Engineer: What is the target, and where does the binder sit?

Analyst: It is a response regulator from an unclassified Brevundimonas, possibly just one domain. The site combines a largely hydrophobic helical surface with neighbouring loops. All structures and outcomes here are computed, and none has been checked by experiment.

Engineer: The target sequence is: MASIVIVDDDPTVRLIATEMLRDCDHAIVEACDGDEALKLVRSMHIDLVVLDMLMPNKDGLETIIEIRNLRPSIRILAISSGGRTGADLLLRTAMAFGADATLAKPLRVDTFAGSVDRLLSIPARRMGAASTG

The starting nanobody, numbered sequentially rather than by an antibody scheme, is: EVQLVESGGGQVETGGSLRLSCQASGSTSSIETVAWFRQRPGKEREFVATILFEINYITYGSSVKGRFTISRDNAKSTVYLQMNSLKPEDTAVYYCYALLTRGNSWGQGTQVTVSS

Folding the sequences together gives this model.
Amino acid sequence: MASIVIVDDDPTVRLIATEMLRDCDHAIVEACDGDEALKLVRSMHIDLVVLDMLMPNKDGLETIIEIRNLRPSIRILAISSGGRTGADLLLRTAMAFGADATLAKPLRVDTFAGSVDRLLSIPARRMGAASTG
Amino acid sequence: EVQLVESGGGQVETGGSLRLSCQASGSTSSIETVAWFRQRPGKEREFVATILFEINYITYGSSVKGRFTISRDNAKSTVYLQMNSLKPEDTAVYYCYALLTRGNSWGQGTQVTVSS
């Protein structure tokens, strides 16, 4: 049982992602932008954030940075539409700034559910001493 | 590879301004993202600002948004951090970071001290 926030401004993406995890015993909460996601992070225990990189208001990179300041142990799976100019750079930058894994949209059930399971089964980023290099 | 050298640090009074420079040399065409981080005494390194070159995407840490501005001079392979309305809490060693096509690089840092 884990608490997962799915953050994406597209309600269809949120629905699809939630359905892909329906048979997993997780508590799933939705957010439509980074500001909503951060409110949830402040108010409840979150194990994993699934985070769209391109959103209005507060985008994904900004949100990663703030999550790492507030709750460094939360696992972050960054997602973005593949095949567009700059998409690879945005996901690579997300990894450099603290995302734990990345996936390109559209999401596929086997890879998405597998990534969620993998992230939840490894130690949280700050379980040991923080490393800065 | 890529070497980064920060400059422009120093001492300034509260409310003052400083402009930091991060000069890149070496295989500078491999640089994809530049960021500024800072480390306050006894604290972990924290994010300040970043610019993603290809898409010209810029974002800031919440504590500096509205006061600091990151910019780039492509011709000089230099990224700047304009720091306005400085506060004692901004006292830190400021580090330049570059994300490369493969790997990354850090500068050695420049000290900024903001006095009351």

What does N104Q do in the binder's CDR3?

Analyst: It ranks higher than the start and becomes the current lead. Asparagine makes no steady target contact, and glutamine only grazes target G133. Elsewhere, binder S62 gains a hydrogen bond to target E66, but the edited residue's own contacts explain little.

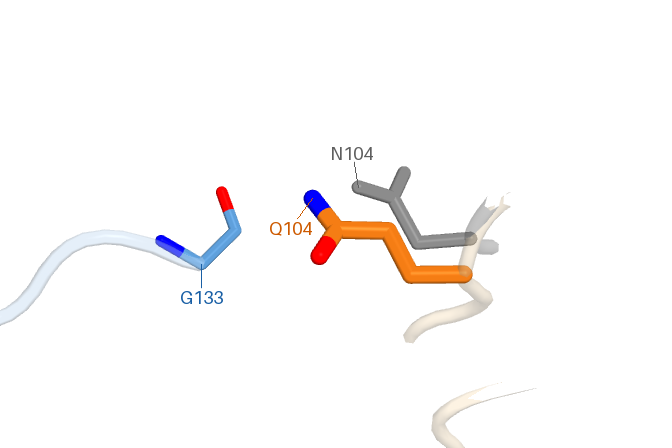
N104Q is shown near target G133, with the old side chain gray, the new one orange and target residues blue. These views use one predicted model apiece and draw its polar contacts as dashes; the text counts only contacts that most of the models share.

Engineer: What about Y97G, also in CDR3?

Analyst: It scores far below the current lead. Tyrosine only brushes target A96 and F97, yet with glycine no reliable pose emerges. The ring may support the binder's own structure.

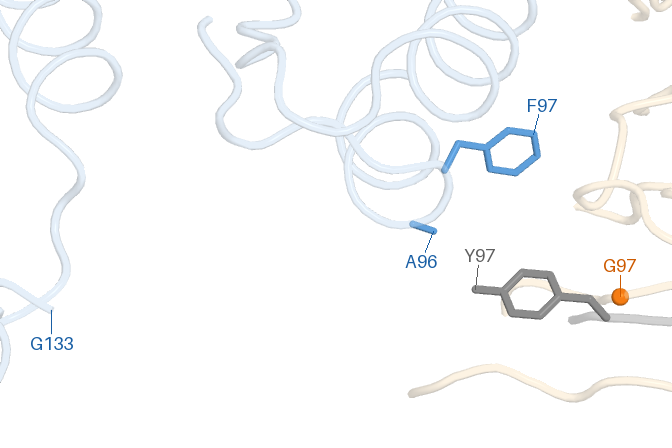
Y97G is shown with target A96, F97 and G133.

Engineer: And A35V in CDR1?

Analyst: That ranks far worse. Alanine rests against target F97, whereas valine leaves the binder without a dependable placement. There may be too little room for a branched side chain.

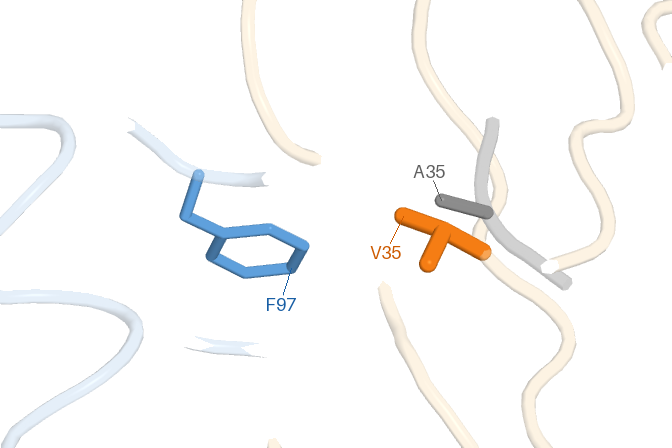
A35V is shown beside target F97.

Engineer: How does A35D compare?

Analyst: It is predicted to be very harmful, again with no trustworthy pose. Aspartate is larger than alanine and would put a charge beside target F97's ring. Together, these results suggest a snug, nonpolar spot.

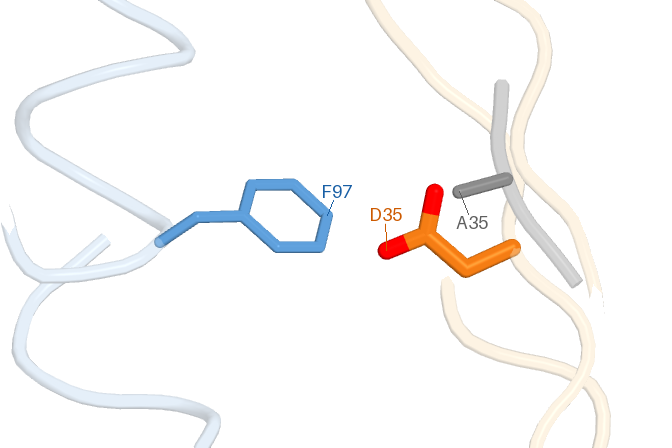
A35D is shown beside target F97.

Engineer: What happens with N56D/T59S in CDR2?

Analyst: The pair scores above the current lead and replaces it, keeping N104Q. Binder position 56 has no steady contact before or after. Serine keeps threonine's hydrogen bond to target D59 but gives up its contact with target L61.

In the framework, binder F37 now meets target I65, binder F47 meets target E62, and binder K65 hydrogen-bonds to the backbone of target N57. Binder A35 loses contact with target F97. The binder may settle slightly differently, though neither edit can be credited alone.

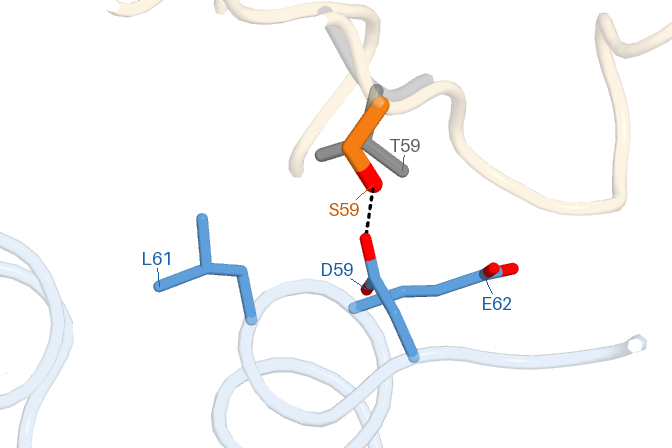
T59S is shown with target D59, L61 and E62.

Engineer: Does E32M in CDR1 change anything?

Analyst: It is predicted to be harmless, ranking about level, and is not carried forward. Methionine lies against target L89 as glutamate does, but loses the salt bridge to target R92. That charge pairing appears dispensable, at least while the packing remains.

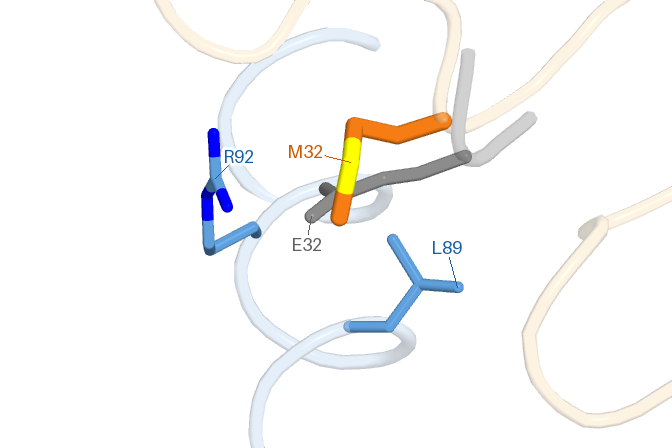
E32M is shown with target L89 and R92.

Engineer: What about Y97S?

Analyst: It ranks lower. Tyrosine's light touch on target A96 and F97 disappears, and binder L100 and T101 lose their backbone hydrogen bonds to target R92. As with glycine, removing the ring may deprive CDR3 of support.

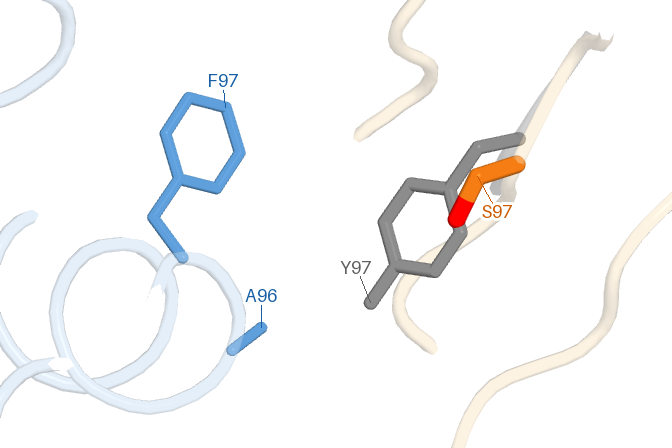
Y97S is shown with target A96 and F97.

Engineer: How does I55M/S59Q fare in CDR2?

Analyst: It scores far below the current lead. Isoleucine sits against target L90, while methionine meets target G86 instead. Glutamine keeps the hydrogen bond to target D59 and also presses against it, but binder L52 loses target T93. Either longer side chain could be displacing the loop.

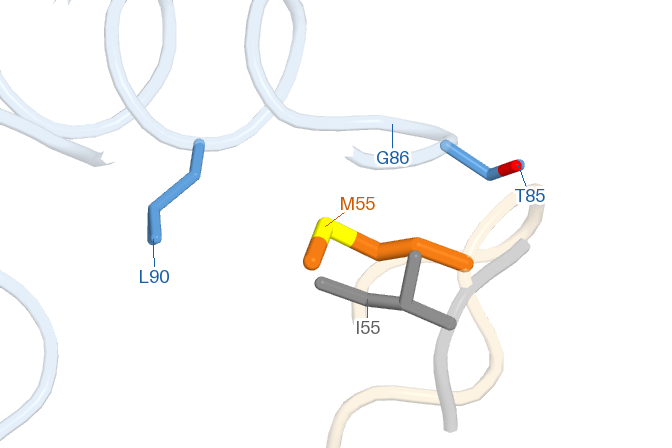
I55M is shown with target T85, G86 and L90.

Engineer: And E32G/T101S, across CDR1 and CDR3?

Analyst: This design ranks worse. Glycine loses the salt bridge to target R92 and hardly reaches target L89. Serine only skims target R92, without threonine's backbone hydrogen bond, and binder L52 loses target T93. Since E32M tolerates losing the salt bridge, reduced packing or a shifted CDR3 seems the likelier cause.

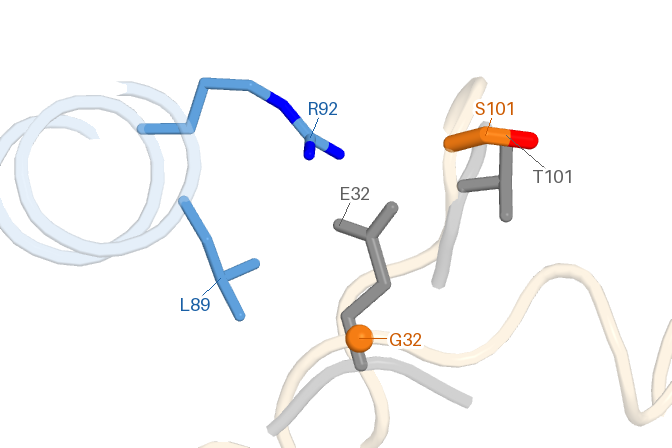
E32G and T101S are shown with target L89 and R92.

Engineer: What does I55R/Y57D do in CDR2?

Analyst: It is predicted to be very harmful. Arginine gives up isoleucine's contact with target L90 and merely grazes target R84 and T85. Tyrosine lies against target L54 and L90 and hydrogen-bonds to target D59, while aspartate makes no steady contact. Binder L52 also loses target T93. Charged groups probably suit this leucine patch poorly, though the edits' shares are unclear.

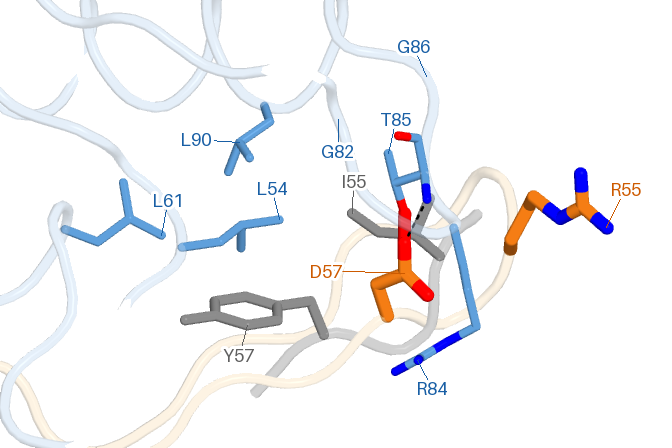
Y57D and I55R are shown with target residues including L54, L61, R84, T85 and L90.

Engineer: What about S59R/L99E, in CDR2 and CDR3?

Analyst: It ranks far lower, and no convincing pose forms. In the current lead, serine hydrogen-bonds to target D59, and leucine nestles against target R92, T93 and A96. Each new charge could in principle pair with an opposite one nearby, but crowding or the cost of burying charge may outweigh that.

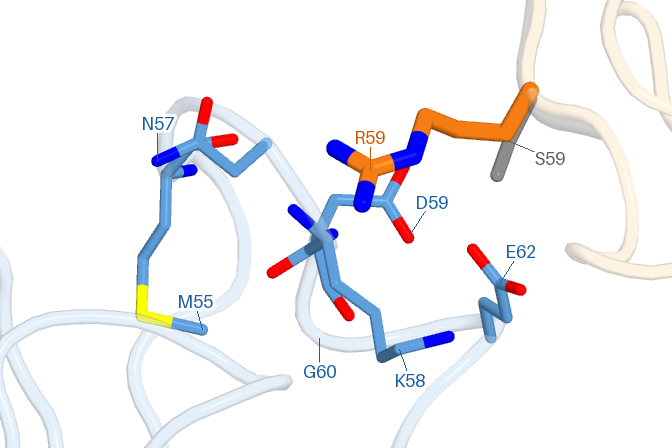
S59R, laid onto the earlier design's pose, is shown with target M55, N57, K58, D59, G60 and E62.

Engineer: How does Y57P do?

Analyst: It scores far below the current lead. Proline keeps none of tyrosine's contacts with target L54, L90 and D59. Binder E54 picks up target T85, while binder L52 loses target T93. This single edit suggests tyrosine anchors CDR2, although proline may also distort the backbone.

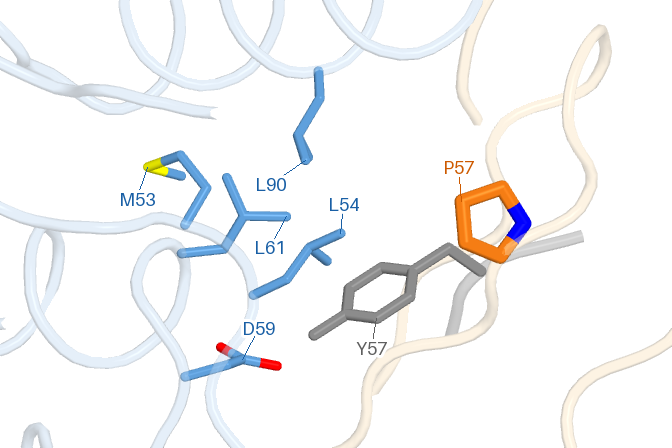
Y57P is shown with target M53, L54, D59, L61 and L90.

Engineer: And Y97F/L99E in CDR3?

Analyst: The pair ranks worse. Phenylalanine settles against target A96, which tyrosine only brushes. Glutamate keeps leucine's contacts with target R92 and A96 and hydrogen-bonds to target T93, and binder A35 regains target F97. However, binder L100 and T101 lose their backbone bonds to target R92. Those may matter more than the gains, but either edit could be responsible.

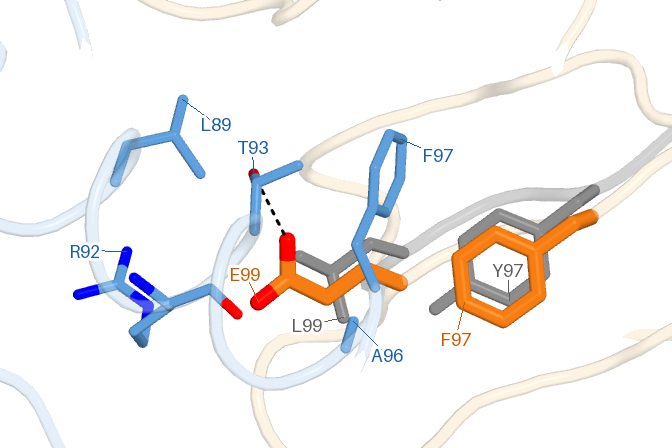
L99E and Y97F are shown with target L89, R92, T93, A96 and F97.

Engineer: What comes of Y57D/T101A?

Analyst: It is predicted to be harmful. Aspartate again loses tyrosine's hold on target L54, L90 and D59, and alanine lacks threonine's backbone bond to target R92. Binder L52 loses target T93, and binder E46 comes near the similarly charged target E66. Losing tyrosine is a plausible cause, but it is not isolated here.

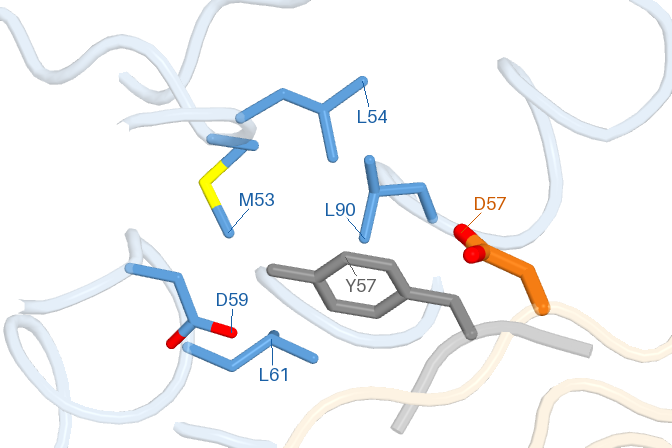
Y57D is shown with target M53, L54, D59, L61 and L90.

Engineer: What about T101V alone?

Analyst: It ranks about the same, so the current lead stays. Valine preserves the backbone hydrogen bond to target R92, making threonine's hydroxyl look unnecessary. Both are beta-branched, which may help position the backbone. The serine and alanine designs lose that bond, though each carries another edit.

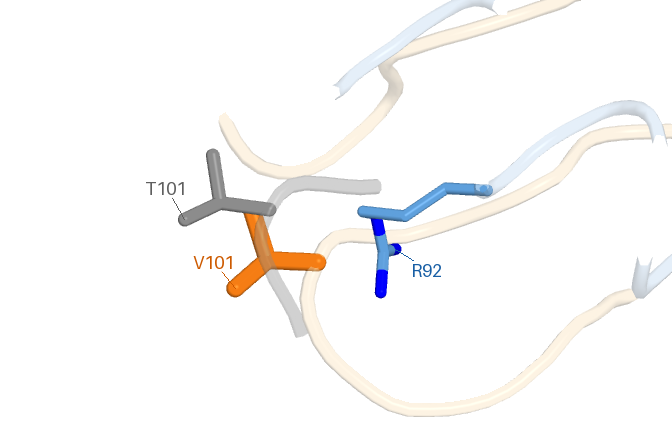
T101V is shown beside target R92.

Engineer: How does L99K fare?

Analyst: It ranks lower. Lysine retains leucine's contacts with target R92, T93 and A96 but brings a positive charge near that arginine. Binder L100 and T101 lose their backbone bonds to it, and binder F37 loses target F97. Repulsion may contribute, but both glutamate designs also fall, suggesting a broader preference for an uncharged side chain.

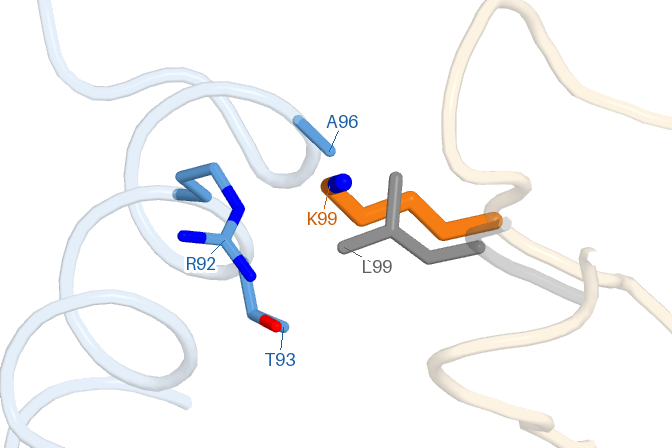
L99K is shown with target R92, T93 and A96.

Engineer: And L52V in CDR2?

Analyst: It scores below the current lead. Leucine spans target L89, L90 and T93, whereas valine reaches only target L89. Binder L99 also loses target T93. Valine is similarly hydrophobic but apparently too short to fill the space.

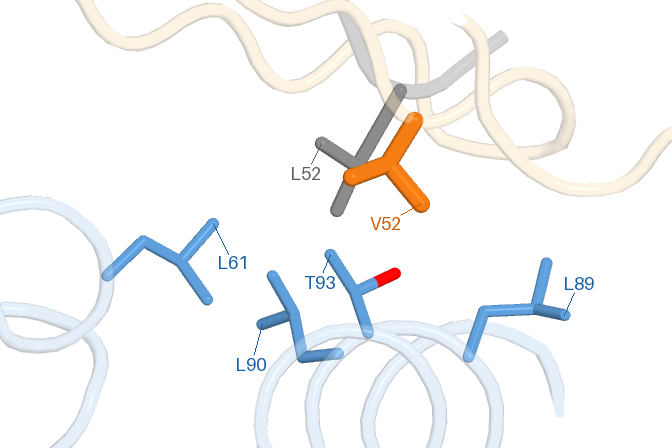
L52V is shown with target L61, L89, L90 and T93.

Engineer: Which design is best overall?

Analyst: N56D/T59S/N104Q ranks far above the start, with a moderately confident predicted interface. Its sequence is: EVQLVESGGGQVETGGSLRLSCQASGSTSSIETVAWFRQRPGKEREFVATILFEIDYISYGSSVKGRFTISRDNAKSTVYLQMNSLKPEDTAVYYCYALLTRGQSWGQGTQVTVSS

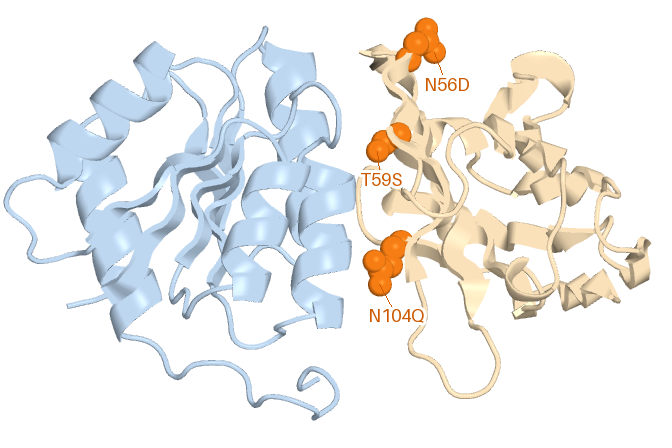
The final complex shows the target in pale blue, the binder in pale orange and the side chains that differ from the start as orange spheres.

Engineer: What does this target want from a binder?

Analyst: The predictions favor hydrophobic coverage of its helices, edged with hydrogen bonds. In CDR2, binder L52 spans target L89, L90 and T93, while binder I55 adds contact with target L90. Binder Y57 supplies an aromatic ring for target L54 and L90 and a hydrogen bond to target D59, which the small, polar binder S59 also engages.

In CDR3, they favor nonpolar binder L99 against target R92, T93 and A96, with the backbone of binder positions 100 and 101 bonded to target R92. Threonine or valine suits binder position 101, and binder Y97 appears to provide support. Binder position 32 accepts glutamate or methionine against target L89. Binder F37 and F47 cover target I65 and F97, and binder T33 hydrogen-bonds to target T93, though these binder positions go untested.

The predictions disfavor enlarging binder A35, shortening binder L52, removing the ring of binder Y57 or Y97, and putting a charge at binder position 99. Longer or charged replacements at binder positions 55 and 59 also look unfavorable, though that evidence comes only from paired edits.